The binder covers a surface of the phage tail component domain protein where helices present aliphatic side chains, a tyrosine and a threonine, bordered by acidic residues and loops. The binder is a 72-residue minibinder that meets this surface with its first two helices and the loop between them.

Target sequence: MHINGKKVGFNKGFNIKPTVKTYRKANKMLIEVLKMSASANRLNAVEVDDPHYTEFVIKSVEDEDKLMEDGIKFLVDLFKLNEKQVEHLEESIPDSNVLANYLSYVIRRIKGQSDEEITLEDKKASVTQKESDPKK

Starting binder sequence: SALEEAKADVELLLKAIEQLFESGMSASRKRQLIRAVIKRIRRILDKIKDQDPEFASAVEAILEAVEAIINS

In silico complex, binder last:
């Protein structure tokens, strides 16, 4: 299976052979992506005066840090990156949002979606977000 | 006590600001969250400044320095 790497600085991309172990790791990684998103959404939804605000801030930072650490390790192990490639990967990812989006792409590829299907899903999500934009 | 709990919350939020600076979040997201945390800290300080004005003054000086960094 070929996975595009351009969004993280690799023009040639990567070839992987998914196994049951690969699928398990992808599912665990998906849970971490969802945890980071849930923590961010909860923090955005609460008022600063909420009695739990401190806990929500700390949790959001913790979930982001864990995603960054585990997400890089997941890609290094999946693509079998050498030390120079790891340095390039880390230099090519500007923030956790870019990493989370790429992990979501990689996970969907591992689960059998094509690049075209993923592009279509992402395009539909962008249109839906614009249609929900408040107009009055 | 309520004062000690409030001061502990401020200390945790100041640590969260430090962690946000060091995090892999986008510059825009960092500024957004740091500003929100500063707003929360100031609201806590407003509630306790009569009880411990030295603590409130020291923390406010830190917040002004942080704002200078993120607004530069």

All structures and binding effects described here are computed estimates that await experimental confirmation. Each variant carries a mutation in the binder and is compared with the current lead, which is initially the starting design.

## V37T

With V37T in place, predicted binding rises sharply. Val37, in the binder's second helix, rests against target Val57, whereas the similarly sized threonine hydrogen-bonds to target Tyr53. Binder Leu13 also gains contact with that tyrosine, and binder Arg40 bonds to the backbone of target Asp50. The new hydroxyl probably helps settle this whole region, and the variant becomes the current lead.

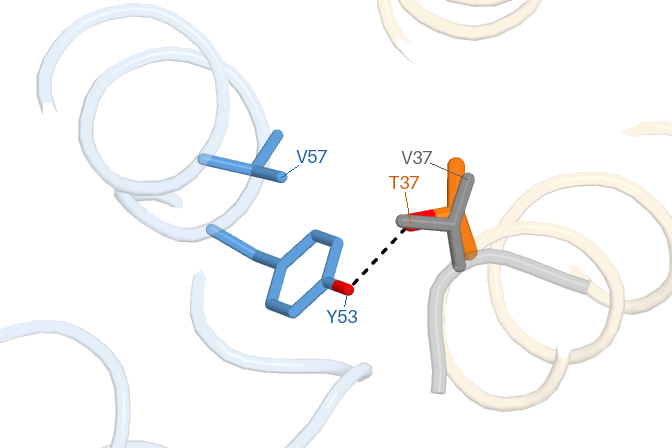
V37T is shown with the old side chain in gray, the new one in orange, and target Tyr53 and Val57 in blue. Here and below, any dashes link polar atoms that lie close in one sampled model; some don't hold up in repeat predictions, and the text doesn't count them.

## R40L

If R40L is engineered into this binder, it is expected to be a far looser partner for the target. Arg40, in the second helix, hydrogen-bonds to the target backbone at Val48, Asp49 and Asp50 and lies against Val48 and Tyr53. A leucine side chain cannot donate such bonds, which likely explains the loss, although the variant has no reliable modelled pose to inspect.

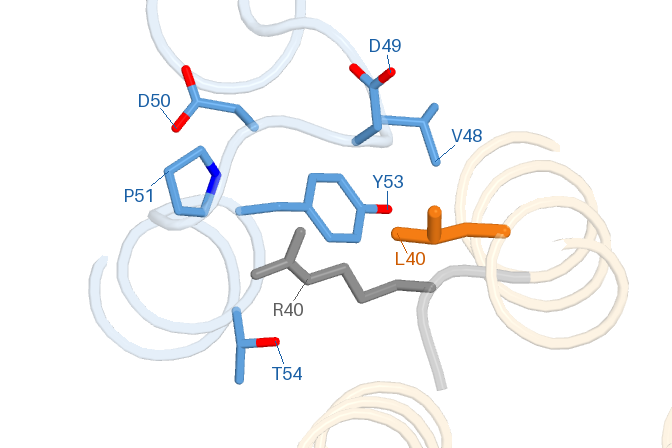
R40L is shown with target Val48, Asp49, Asp50, Pro51, Tyr53 and Thr54.

## K39R

Judged against the current lead, K39R confers greatly diminished predicted binding. Lys39, in the second helix, packs against target Val48, which arginine only grazes. Binder Thr37 also loses its backbone hydrogen bond with target Tyr53, and binder Arg43 its packing against target Asp49, though some packing is gained elsewhere. Since the charge is retained, side-chain shape seems to matter here.

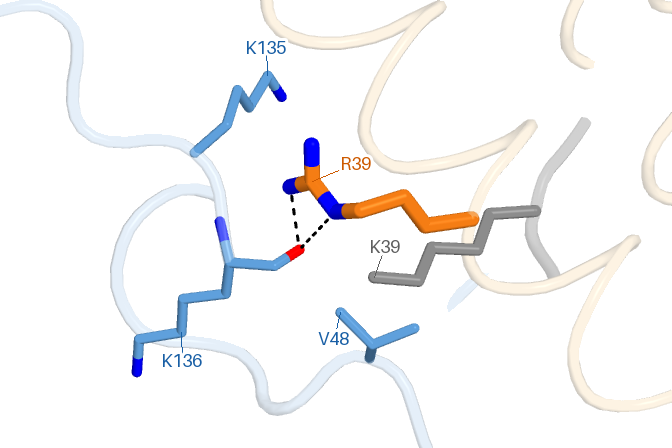
K39R is shown with target Val48, Lys135 and Lys136.

## L12K

The L12K variant shows reduced binding in the model. Leu12, in the binder's first helix, spans target Thr54 and Ile58, while lysine keeps only the Ile58 contact. The bond from binder Arg40 to target Asp50 also disappears. A branched hydrocarbon probably covers this patch better than a flexible, charged chain.

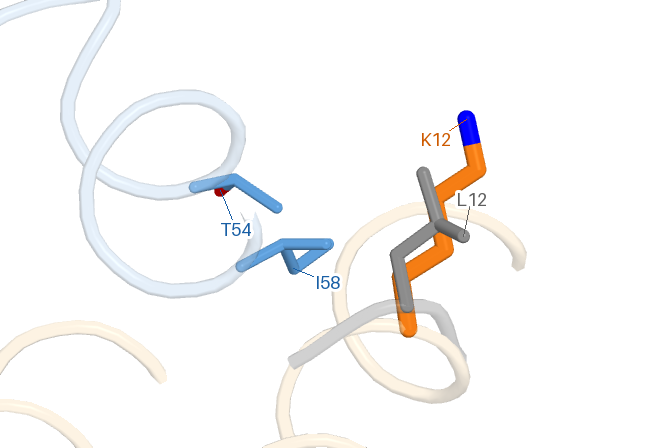
L12K is shown beside target Thr54 and Ile58.

## A36N

With A36N in place, computed binding is stronger than for the current lead. Ala36, in the second helix, scarcely reaches target Val48 and Tyr53. The longer asparagine packs against Val48, apparently filling spare room with a polar group suited to the edge of the target loop. A36N is carried forward with V37T.

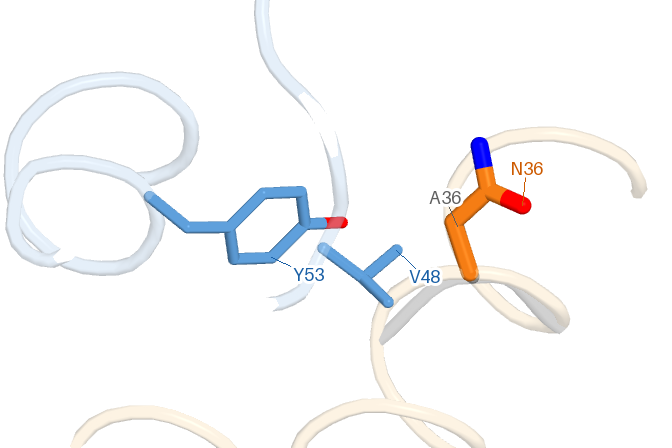
A36N is shown beside target Val48 and Tyr53.

## N36L

With N36L in place, predicted binding falls. Leucine is close to asparagine in size, yet it makes only glancing contact with target Val48 and Tyr53. Bulk alone therefore seems insufficient, and the flat, polar amide may sit better here. Asn36 stays in the binder.

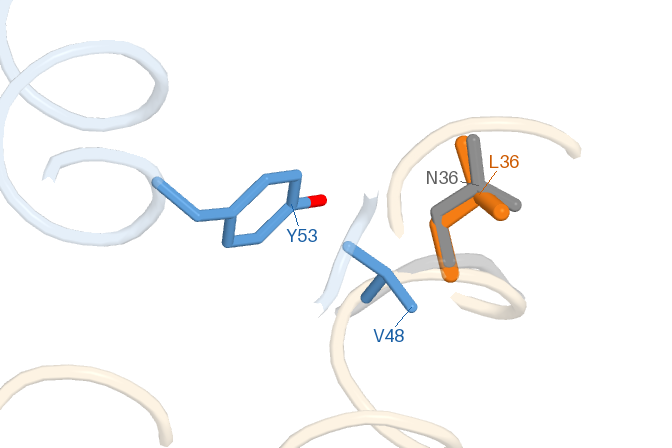
N36L is shown with target Val48 and Tyr53.

## L13I

Engineering L13I into the first helix is predicted to give the target a much looser partner. Leu13 touches target Tyr53 and Thr54, but isoleucine retains only Thr54. Binder Asp9 loses its hydrogen bond and packing with target Thr54, and binder Thr37 its backbone bond with Tyr53. New contacts from binder Ala16, Leu20 and Met25 apparently fail to compensate.

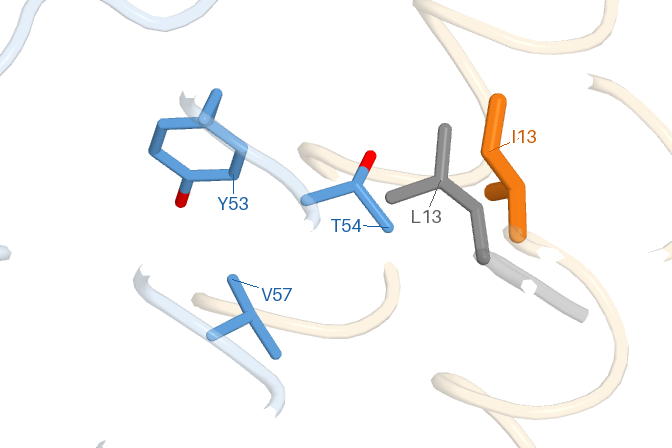
L13I is shown with target Tyr53, Thr54 and Val57.

## N36G

Relative to the current lead, N36G greatly diminishes modelled binding. Removing the side chain gives up the packing against target Val48. The effect also spreads: target Tyr53 loses its contact with binder Leu13 and a hydrogen bond with binder Thr37, and target Asp50 loses its bond with binder Arg40. Glycine's flexibility may loosen this stretch of the second helix.

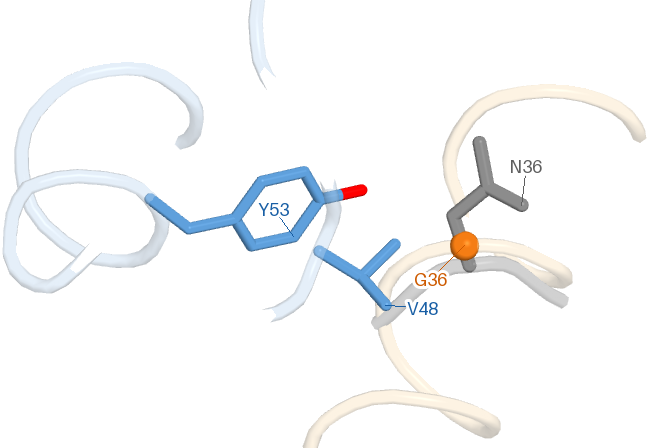
N36G is shown near target Val48 and Tyr53.

## R40K

The R40K variant shows essentially unchanged predicted binding. Lysine still lies against target Val48 and Tyr53 and bonds to the Val48 backbone, though no longer to Asp49 or Asp50. Taken with R40L, this suggests that a long, positively charged hydrogen-bond donor meets the main need at this position. The current lead keeps arginine.

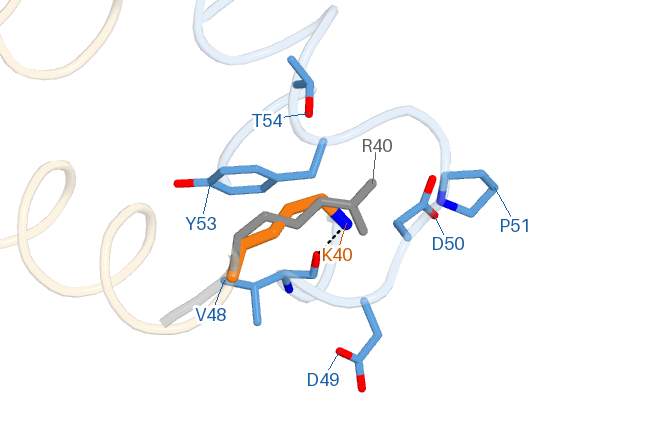
R40K is shown with target Val48, Asp49, Asp50, Pro51, Tyr53 and Thr54.

## M25N

With M25N in place, computed binding is far weaker than for the current lead. Met25, in the binder's connecting loop, lies across target Val61 and Glu64, whereas the shorter, polar asparagine finds no lasting contact. Binder Asp9 and Leu12 also lose their hold on target Thr54, suggesting that methionine helps seat the first helix as well.

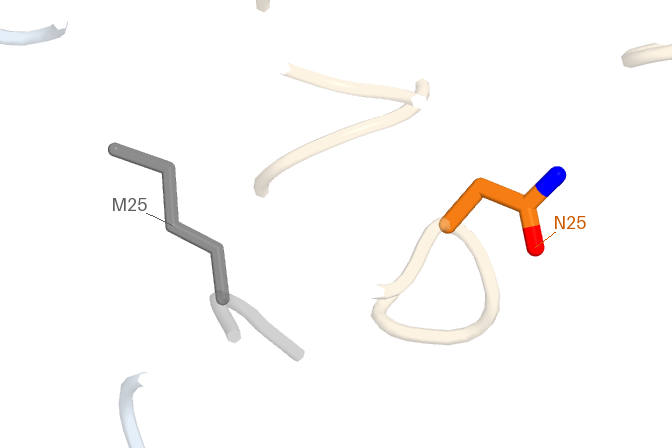
M25N is shown with the old binder laid onto the new pose and no target residue close enough to draw.

## M25R

With M25R in place, predicted binding drops steeply. Arginine hydrogen-bonds to target Ser60 and forms a salt bridge with target Glu64, but gives up methionine's contact with Val61. Binder Asp9, Thr37 and Arg40 lose interactions too. Both replacements of Met25 abandon target Val61, so nonpolar packing there may be worth more than added polar bonds.

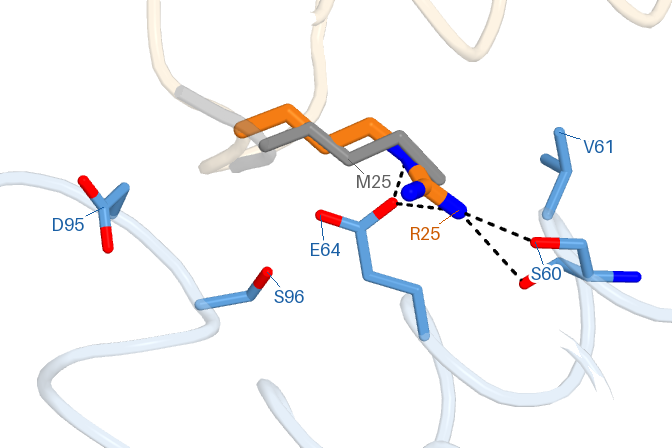
M25R is shown with target Ser60, Val61, Glu64, Asp95 and Ser96.

## L20R

If L20R is introduced, the binder is expected to hold the target far more loosely. Leu20, in the first helix, makes a hydrophobic contact with target Val61. The arginine variant cannot be placed on the target with confidence, so its contacts are unknown. The cost of pressing a large, charged group against a nonpolar patch is a plausible cause.

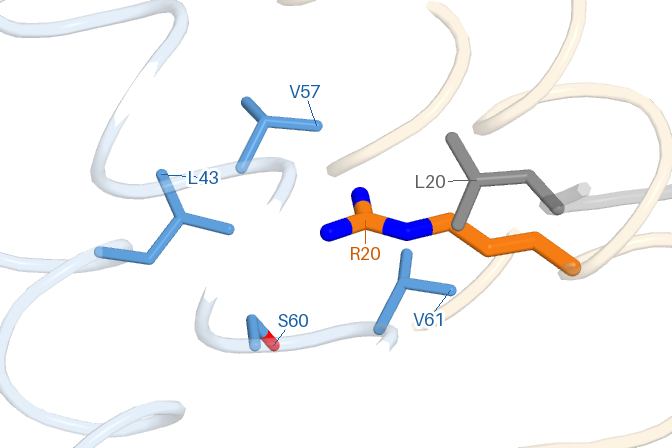
L20R is shown with target Leu43, Val57, Ser60 and Val61.

## S23H

Judged against the current lead, S23H confers much weaker predicted binding. Ser23, in the binder's loop, only brushes target Glu64, while histidine packs and hydrogen-bonds with both Glu64 and Asp65. Farther away, binder Asp9 releases target Thr54, and binder Leu13 trades target Tyr53 for Val57. Accommodating the ring may shift the first helix at a cost that exceeds the local gain.

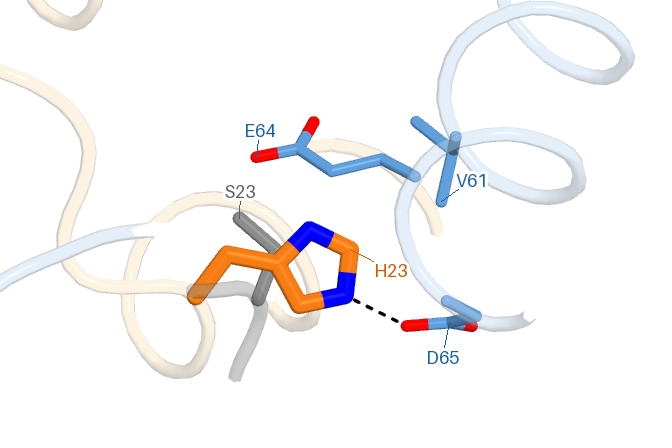
S23H is shown with target Val61, Glu64 and Asp65.

## L13T

The L13T variant shows improved binding in the model. Threonine gives up leucine's contact with target Tyr53, but both packs against and hydrogen-bonds to target Thr54. Binder Ala16, Leu20 and Met25 gain contact with target Ile58, Val57 and Ser60, respectively, while binder Asp9 and Thr37 lose interactions.

These surrounding changes match those of L13I, so the hydroxyl's bond to Thr54 is the likeliest reason for the opposite outcome. L13T joins A36N+V37T in the current lead.

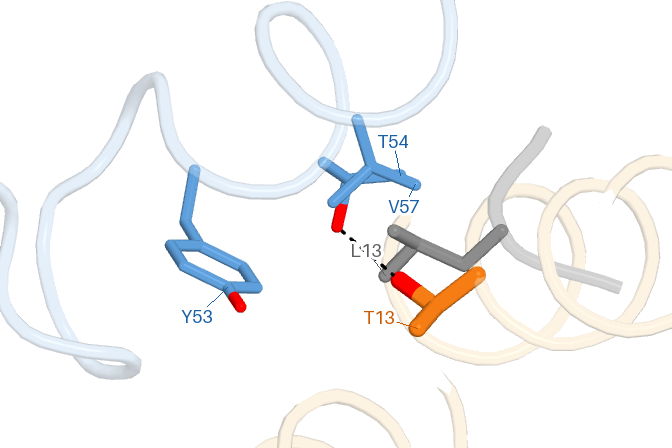
L13T is shown with target Tyr53, Thr54 and Val57.

## R29Y

With R29Y in place, computed binding is about the same as for the current lead. Arg29, early in the second helix, hydrogen-bonds to target Asn44, whereas tyrosine merely skims target Ala40, Leu43 and Asn44. That bond appears to contribute little overall. The current lead retains Arg29.

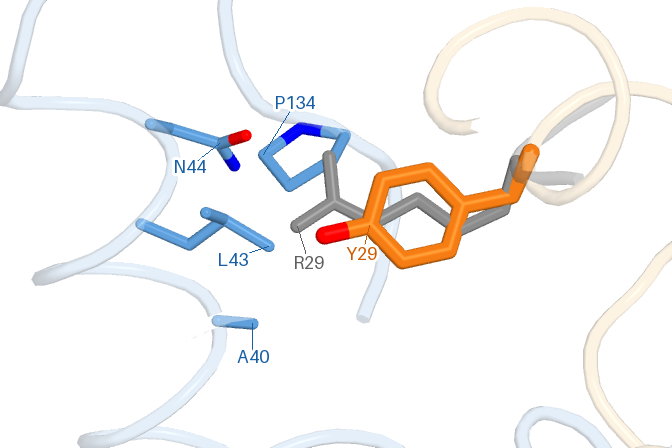
R29Y is shown with target Ala40, Leu43, Asn44 and Pro134.

## S23Y

With S23Y in place, predicted binding falls sharply. The binder's loop serine lightly touches target Val61 and Asp65, and tyrosine packs against both. These contacts do not explain the decline, although the similar outcome with histidine suggests that the loop tolerates a ring poorly at this position.

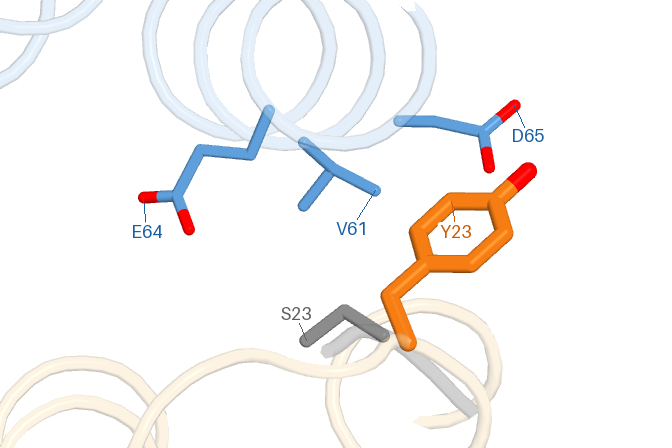
S23Y is shown with target Val61, Glu64 and Asp65.

## The resulting design and the target's preferences

The best design in the series is L13T+A36N+V37T, which has a confidently modelled interface and is predicted to bind far better than the starting design.

Final binder sequence: SALEEAKADVELTLKAIEQLFESGMSASRKRQLIRNTIKRIRRILDKIKDQDPEFASAVEAILEAVEAIINS

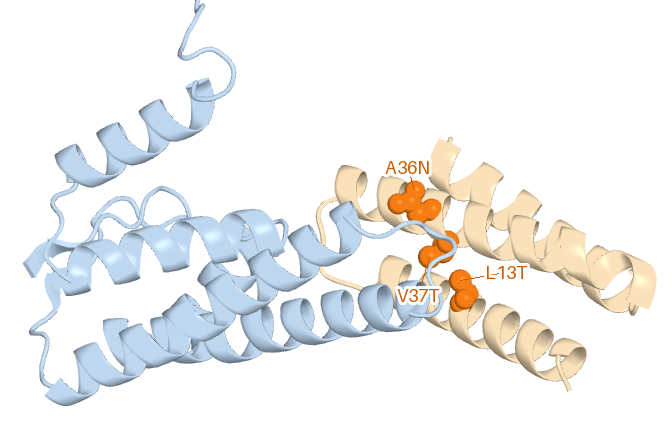
The final complex is shown with the target in pale blue, the binder in pale orange and the side chains of L13T+A36N+V37T as orange spheres.

Around target Val48, Tyr53 and Thr54, the predictions favor compact polar side chains on the binder: threonine at positions 13 and 37, and asparagine at 36, which also hydrogen-bonds to Tyr53 in the final complex. Facing the target loop from Val48 to Asp50, they favor lysine at binder position 39 and arginine or lysine at 40. Binder Arg43 adds a salt bridge to target Asp49, though its contribution is untested.

Along target Val57, Ile58 and Val61, the predictions favor hydrophobic cover from binder Leu12, Leu20 and Met25, with a small serine at position 23. Binder position 29 accepts either arginine or tyrosine. The changes predicted to be worth avoiding in the binder are positive charge at 12, 20 or 25, asparagine at 25, rings at 23, isoleucine at 13, glycine or leucine at 36, arginine at 39 and leucine at 40.